Biochemist: The target is a DUF2642 domain-containing protein from Paenibacillus, possibly just one domain: MSLWFGYGRLERKVRHLEEKVEELARGIDEVASGVVPNQELRRFLEFKVGTEIVVCTPSAAVRGVLLSVGSGVLQLRETAGARAIIPFAKVTYVQ

The starting design is a 90-residue minibinder: HNSPRIYIDIFAIIVDEDGEISVDASVKVDDNGEVEEVGRIDAVMDKNGNASIKITPDPDADYKLSPDDLKSVSKKMKRKLKLFKRILLN

The predicted pose of the binder on its target:
């Protein structure tokens, strides 16, 4: 009974989050260039959701628990509680 | 022949538990497909929406950011900070 009611609410929340992630990715990338997906890296990261990793960008290394892998950004939770959002295209290395 | 395109290249966005947003980015110039990093951006927006944007030109870059370029980039970065605050904190 309440399953169909709760399922619809959850589906709307997930869709809303997906829309926000896509909007964020567009706001990050002003120069529209086709991002060539690194499917191996994406699959590795999807497998690592919920674990602590180190993500390197050209400017810094970010350590945290991987929260999500979106179409254009990663999200990490750092030890101090900050949320780091990193464009997938800016990842140079993951440990 | 055409004027080069100046844009912001974002590497990371950090949102702390107090709602402060920090952005790590560079300024890049695309001149007919030839891309050069010409400066770096250290941008912060506090929980109240006050922005602090510091643009440090690269002294070794071939393209030199003019005062008008700096104003334009700062304005664009401020708009991005407002957008990120709306998305990430709501």
């Amino acid at each position: 009974m309440s399953l169909w009611f709760g399922y619809g609410r959850l589906e709307r929340k997930v869709r809303h989050l997906e829309e926000k992630v896509e909007e964020l990715a567009r706001g990050i990338d002003e120069v529209a260039s086709g991002v060539v997906p690194n499917q191996e890296l994406r699959r590795f990261l999807e497998f690592k959701v919920g674990t602590e990793i180190v993500v390197c960008t050209p400017s810094a290394a970010v350590r945290g628990v991987l929260l999500s892998v979106g179409s254009g950004v990663l999200q990490l939770r750092e030890t101090a509680g900050a949320r780091a959002i990193i464009p997938f295209a800016k990842v140079t290395y993951v440990q | 022949h055409n004027s080069p395109r100046i844009y912001i290249d974002i590497f990371a966005i950090i949102v702390d538990e107090d709602g402060e947003i920090s952005v790590d980015a560079s300024v890049k110039v695309d001149d007919n497909g030839e891309v050069e990093e010409v400066g770096r951006i250290d941008a912060v927006m506090d929980k109240n929406g006050n922005a602090s944007i510091k643009i440090t030109p690269d002294p070794d870059a071939d393209y030199k950011l003019s005062p008008d370029d700096l104003k334009s980039v700062s304005k664009k970065m401020k708009r991005k900070l407002k957008l990120f605050k709306r998305i990430l904190l709501n």

Where does it sit?

Structural biologist: Its first strand pairs with the target strand carrying Arg83 and Ile85, and reaches toward the target's Ser59 and Lys90. Its helix lies against the target helix bearing Leu24 and Ile28. All structures and binding verdicts here are computed, not measured. Each mutant is compared with the template, meaning the best design so far.

Biochemist: Is Ile13Trp with Asp24Gln and Leu88Glu a favourable change?

Structural biologist: No, it is predicted to be unfavourable. Trp13 keeps the strand pairing but loses target Ile28, and Gln24 drops the hydrogen bond to target Ser59. Glu88 trades packing on target Leu24 and Ile85 for a salt bridge to target Arg83, which apparently cannot offset these losses.

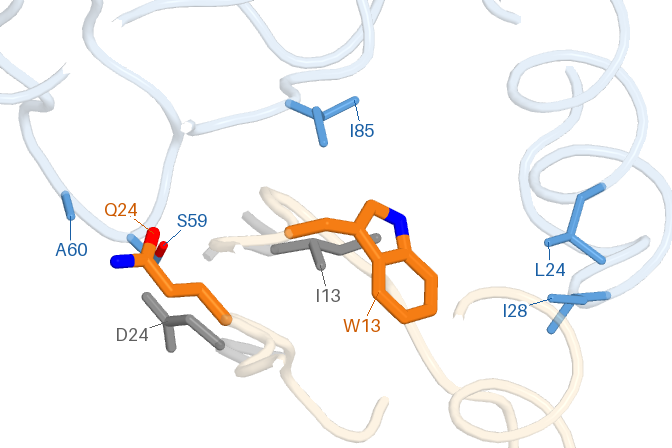
Ile13Trp and Asp24Gln near target Ile28, Ser59 and Ile85, with old side chains gray, new ones orange and target residues blue. The close-ups each come from a single predicted structure, whose polar contacts are dashed; some don't hold up in repeat predictions, and the text doesn't count them.

Biochemist: If built, would Ile8Ala, Asp24Asn and Phe84Met beat the template?

Structural biologist: Probably not; they are predicted to fall far short. In the binder's helix, Phe84 spans target Leu24 and Ile28, whereas the slimmer Met84 reaches only Leu24. Ala8 and Asn24 make no lasting contact, so the blame may be shared.

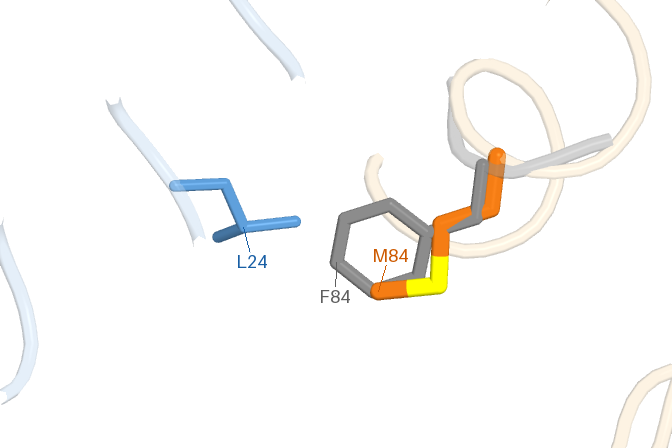
Phe84Met beside target Leu24, with the old binder overlaid on the new pose.

Biochemist: Imagine Asp9Glu, Ile87Ala and Asn90Gln. How would affinity compare?

Structural biologist: Predicted affinity is far lower, and the binder shifts. Glu9 preserves the salt bridge to target Lys90, while Gln90's backbone bonds to target His16 instead of Lys20. I suspect Ala87, too small to replace isoleucine against target Lys20, Glu23 and Leu24.

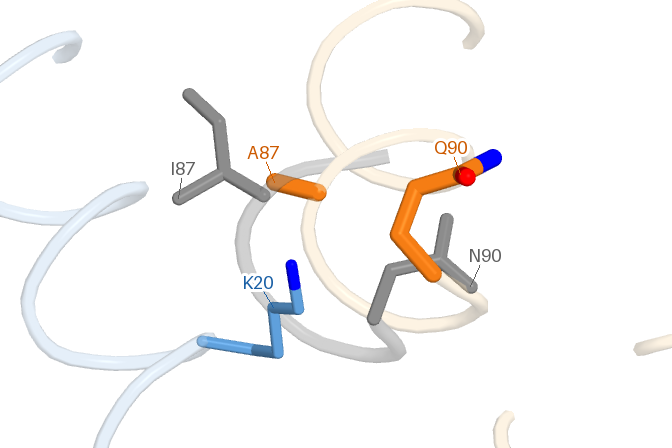
Ile87Ala and Asn90Gln near target Lys20, with the old binder overlaid on the new pose.

Biochemist: How does Asp9Tyr fare?

Structural biologist: It fares worse in the predictions. Tyrosine rests against target Lys90 but cannot pair with its charge. Losing that salt bridge probably outweighs the hydrogen bonds gained elsewhere.

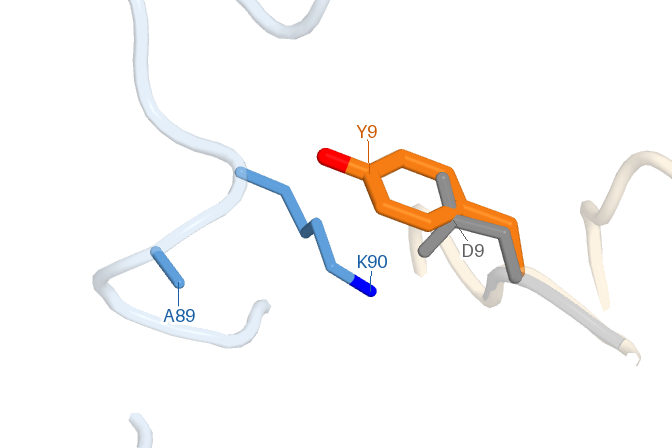
Asp9Tyr beside target Ala89 and Lys90.

Biochemist: Would Phe11His, Lys76Arg and Lys85Arg make the binder better?

Structural biologist: Probably not; predicted binding looks unchanged. His11 still touches target Pro58 and hydrogen-bonds to target Ser59, perhaps compensating for lost packing. Arg76 only grazes target Glu30, and Arg85 has no steady partner.

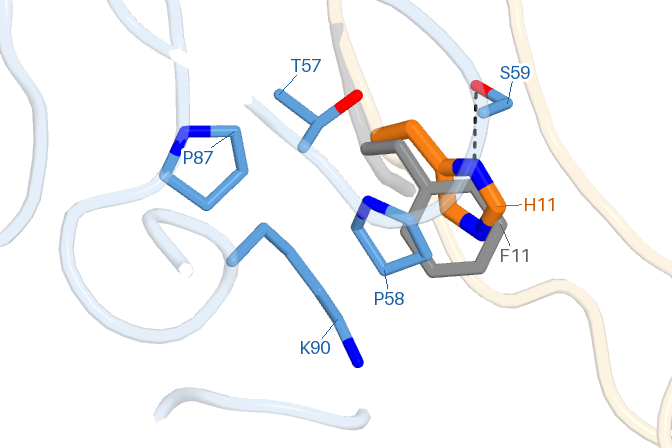
Phe11His near target Pro58, Ser59 and Lys90.

Biochemist: With Tyr7Phe, Glu17Pro and Leu88His, does it hold on as well?

Structural biologist: No, it is expected to hold less well, and it moves. Pro17 adds contact with target Ala82, but Phe7 leaves target Val31, and the more polar His88 only brushes target Arg83 and Ile85.

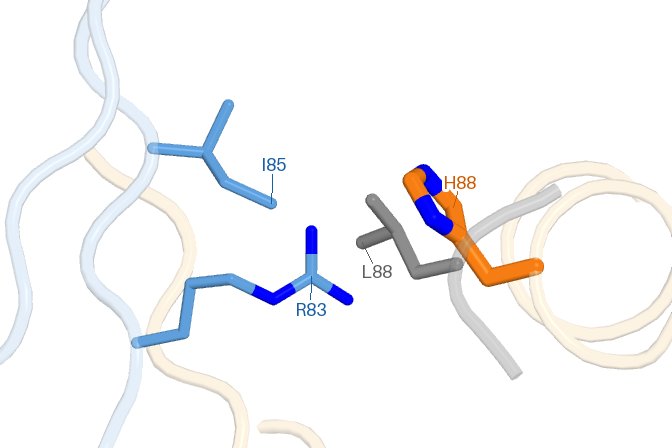
Leu88His near target Arg83 and Ile85, with the old binder overlaid on the new pose.

Biochemist: Is Ile10Glu favourable?

Structural biologist: It is predicted to be neutral, so the template stays. The pose shifts, and position 10 leaves target Ile28 for target Ala89 and Lys90. The binder's Asp24 takes over the Lys90 salt bridge from Asp9, which may help even things out.

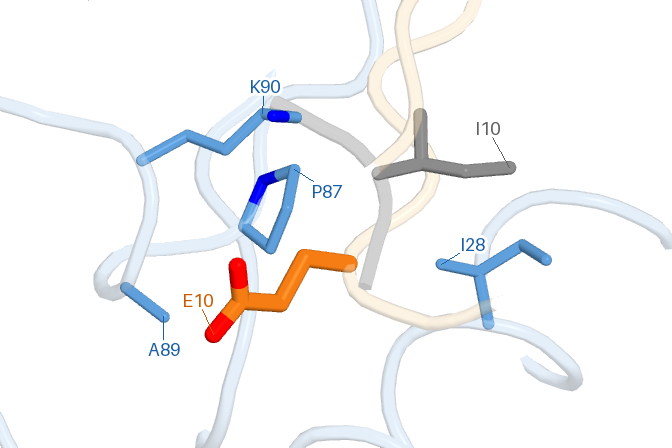
Ile10Glu with target Ile28, Ala89 and Lys90.

Biochemist: Would a mutant carrying Ile10Thr, Arg86Met and Ile87Met beat the template?

Structural biologist: Probably not; it trails far behind in the models. Thr10 loses target Ile28, uncharged Met86 loses the salt bridge to target Glu23, and Met87 retains only target Leu24. The helix-to-helix contact seems to suffer, though no mutation is isolated.

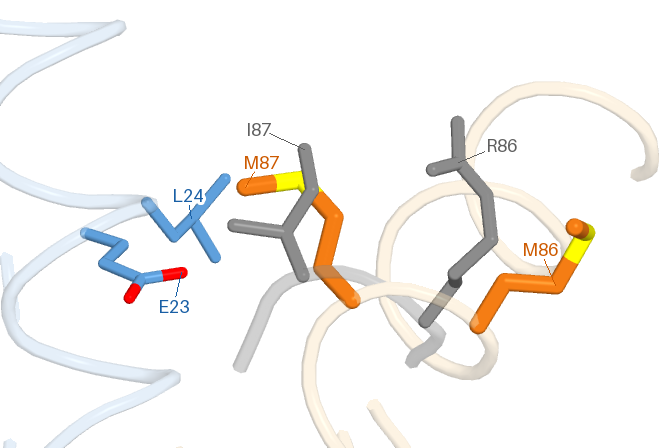
Ile87Met and Arg86Met near target Glu23 and Leu24, with the old binder overlaid on the new pose.

Biochemist: Suppose the only difference is Leu88Ala. What happens to affinity?

Structural biologist: Computed affinity is far lower. Leucine packs against target Leu24 and Ile85, while its backbone bonds to target Arg83. Alanine keeps none of this and the binder shifts, suggesting that leucine anchors it across the target's helix and strand.

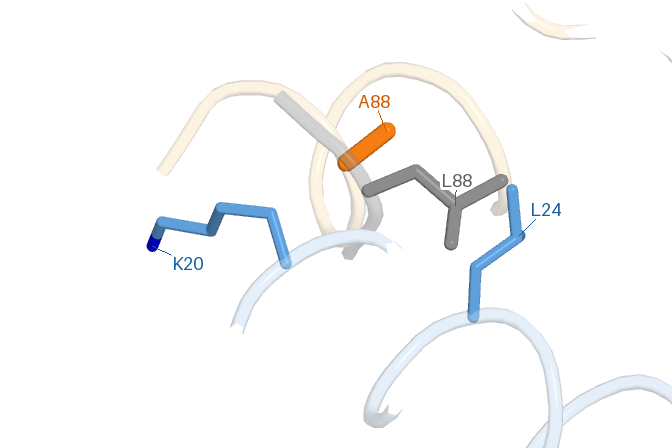
Leu88Ala near target Lys20 and Leu24, with the old binder overlaid on the new pose.

Biochemist: How does Tyr7Ile compare?

Structural biologist: It fares about equally in the predictions. Isoleucine gives up tyrosine's contact with target Val31, so that contact looks dispensable.

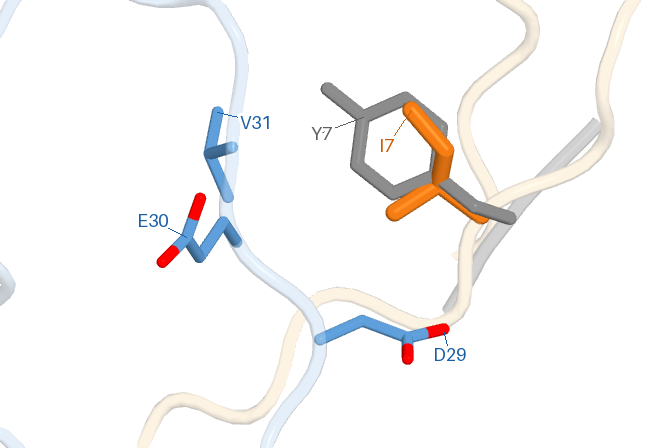
Tyr7Ile near target Asp29, Glu30 and Val31.

Biochemist: Would Ala12Tyr, Asp24Glu and Leu88Ser improve the binder?

Structural biologist: Probably not; predicted binding looks worse. Tyr12 gains packing against target Ala60 and Ile86, but Glu24 merely skims target Ser59, and little Ser88 loses leucine's hydrophobic contacts. That could mask any benefit at position 12.

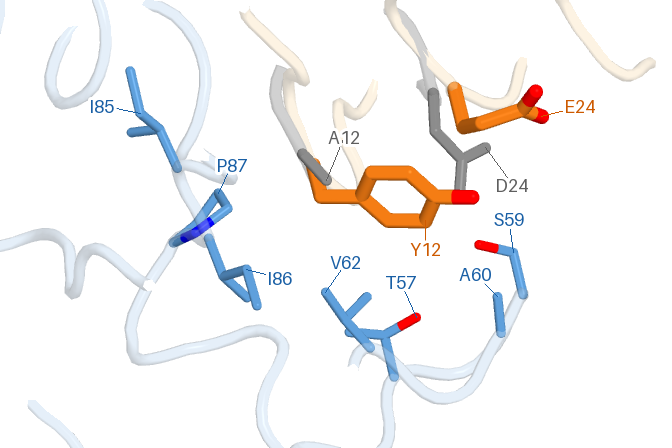
Ala12Tyr and Asp24Glu near target Ser59, Ala60 and Ile86.

Biochemist: Does it hold on as well with Asp9Arg, Phe11Gly and Arg86Glu?

Structural biologist: No, predicted binding is far weaker, and no reliable bound arrangement emerges. Plausibly, the reversed charges repel their former partners, target Lys90 and Glu23, while glycine removes packing and loosens the strand.

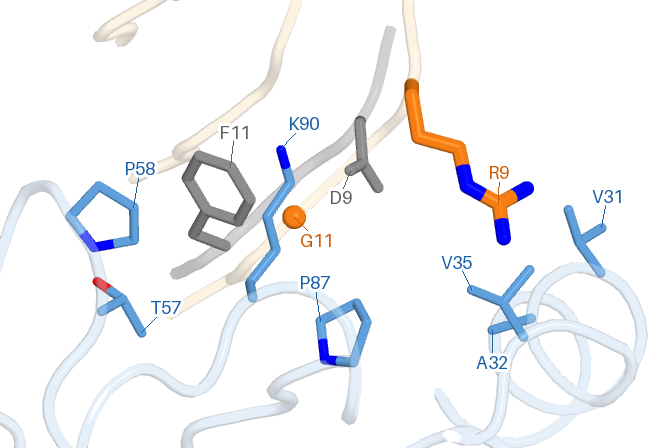
Phe11Gly and Asp9Arg with target Pro58, Pro87 and Lys90.

Biochemist: Are His1Asp, Ala12Val and Leu65Pro favourable together?

Structural biologist: Yes, they are predicted to be favourable, and this mutant becomes the template. Valine, well suited to strands, packs against target Ile86, which alanine hardly reaches. It is the likeliest contributor, although the two loop mutations, which make no steady target contact, could act indirectly.

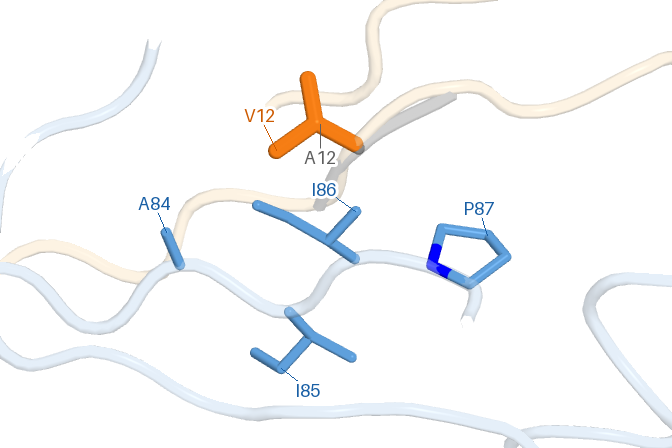
Ala12Val beside target Ile85, Ile86 and Pro87.

Biochemist: Would Leu88Asp beat this template?

Structural biologist: Probably not; it is expected to fall short. Short, charged aspartate only grazes target Leu17 and Arg83, abandoning target Leu24 and Ile85. Again, the position seems to need a sizeable hydrophobic side chain.

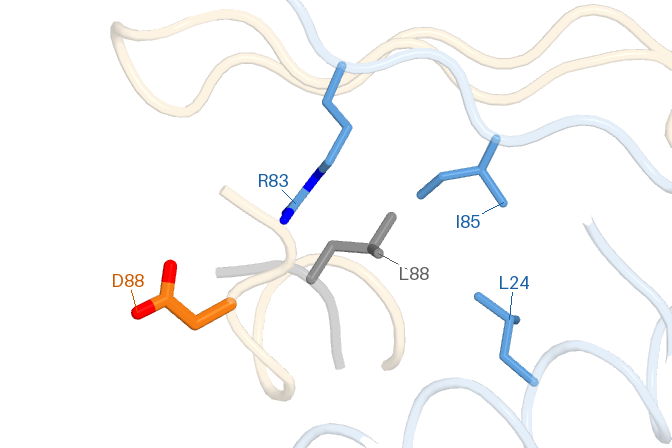
Leu88Asp near target Leu24, Arg83 and Ile85.

Biochemist: Picture Glu17Tyr alone. How would affinity compare?

Structural biologist: Modelled affinity is lower. In this binder loop, glutamate lies against target Gly81, whereas tyrosine scarcely reaches target Ala80. The binder's Phe84 also loses target Ile28, so the bulky ring may disturb the wider fit.

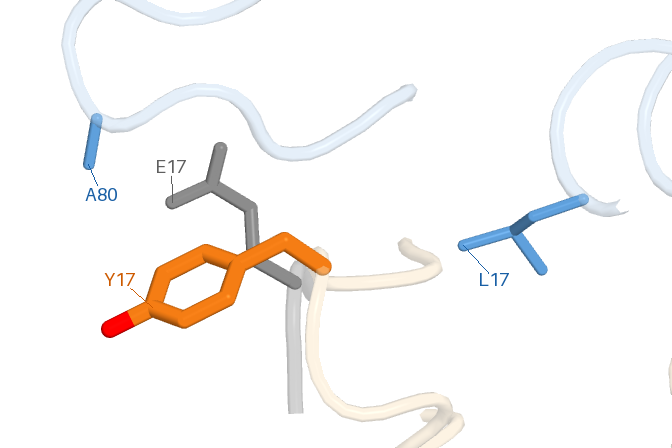
Glu17Tyr with target Leu17 and Ala80, with the old binder overlaid on the new pose.

Biochemist: How do Tyr7Asn, Phe11Glu and Val12Leu fare?

Structural biologist: They fare better in the predictions, giving a new template. The longer Leu12 reaches target Val62 as well as Ile86. Glu11 hydrogen-bonds to target Ser59 and lies against target Lys90, while Asn7 hardly touches target Val31. Both hydrophobic reach and polar bonding may help, but I cannot separate them.

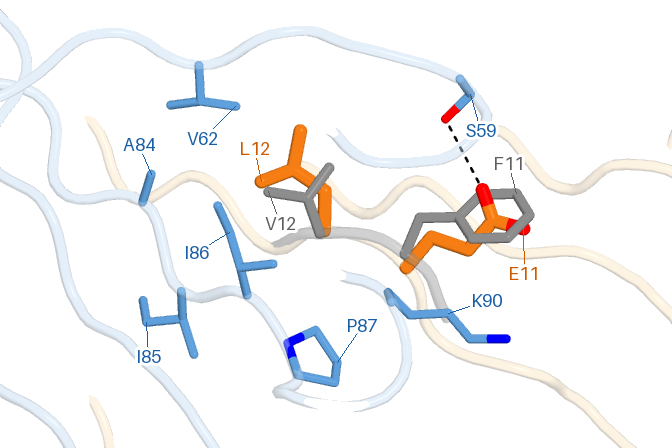
Phe11Glu and Val12Leu near target Ser59, Val62, Ile86 and Lys90.

Biochemist: Would Asp24Val make the binder better?

Structural biologist: Probably, yes; predicted binding improves, and it joins the template. Asp24, on the second strand, has no steady contact by now, and valine only brushes target Ser59. However, the binder's Glu11 gains a hydrogen bond to target Thr57 and packs against it and target Pro58. Removing a nearby negative charge may let Glu11 settle in.

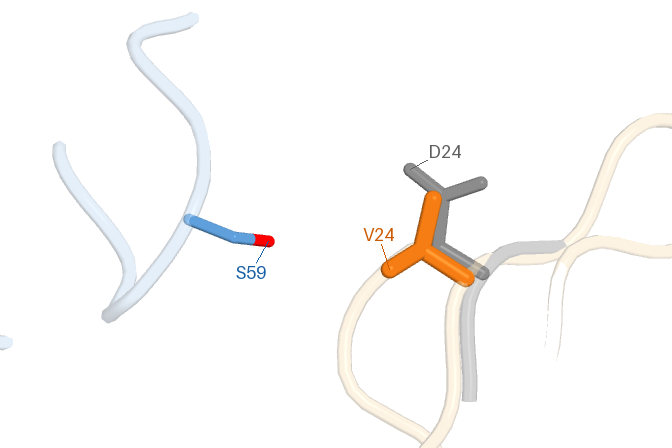
Asp24Val beside target Ser59.

Biochemist: With Glu11Pro, Glu17Asp and Phe84Tyr, does it hold on as well?

Structural biologist: No, it is predicted to hold far less well. Tyr84 keeps phenylalanine's contacts and Asp17 gains a salt bridge to target Arg77. Pro11, though, loses the hydrogen bonds to target Thr57 and Ser59 and suits strands poorly, making it the main suspect.

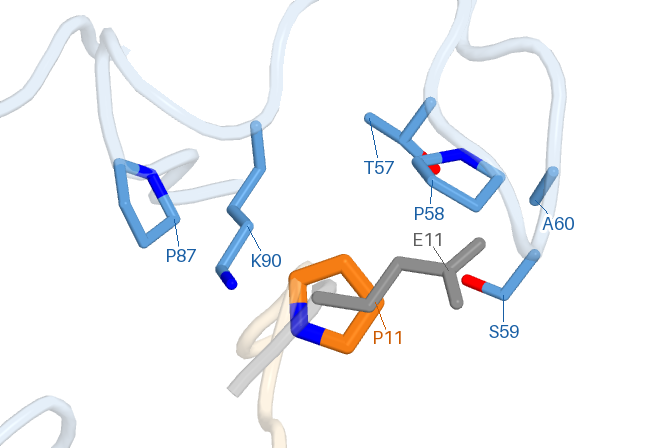
Glu11Pro near target Thr57, Pro58, Ser59 and Lys90.

Biochemist: Which design is best overall?

Structural biologist: The one carrying His1Asp, Tyr7Asn, Phe11Glu, Ala12Leu, Asp24Val and Leu65Pro. It has a confidently modelled interface and is predicted to bind far better than the starting design: DNSPRINIDIELIIVDEDGEISVVASVKVDDNGEVEEVGRIDAVMDKNGNASIKITPDPDADYKPSPDDLKSVSKKMKRKLKLFKRILLN

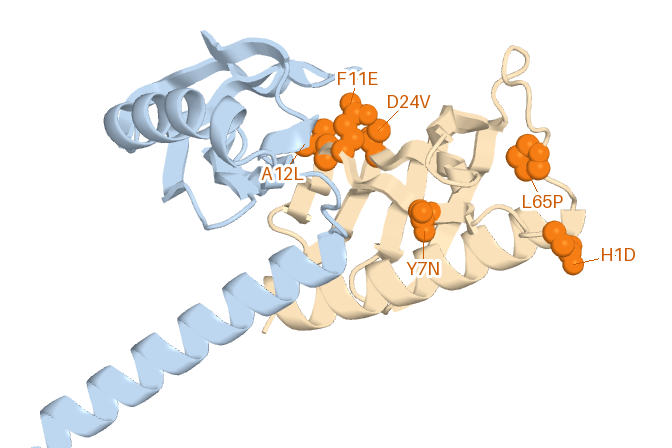
The final complex, with the target pale blue, the binder pale orange and side chains that differ from the start as orange spheres.

Biochemist: So what does this target want from a binder?

Structural biologist: The predictions favour a paired strand backed by a hydrophobic helix. The binder's Ile13 and Val15 make backbone bonds to target Ile85 and Arg83, while Phe84, Ile87 and Leu88 cover the patch around target Leu24, Ile28 and Ile85. The evidence is firmest for keeping Leu88.

Along the strand, they favour an acid at position 9 for target Lys90, glutamate at 11 for target Thr57 and Ser59, and leucine at 12 for target Val62 and Ile86. With Glu11 present, valine is preferred to aspartate at 24, while position 7 appears tolerant.

They argue against small or polar residues at 88 and tyrosine at 9 or 17. Less certainly, because these mutations come in combinations, they also discourage shrinking 84 or 87, reversing the charges at 9 and 86, and placing glycine or proline at 11.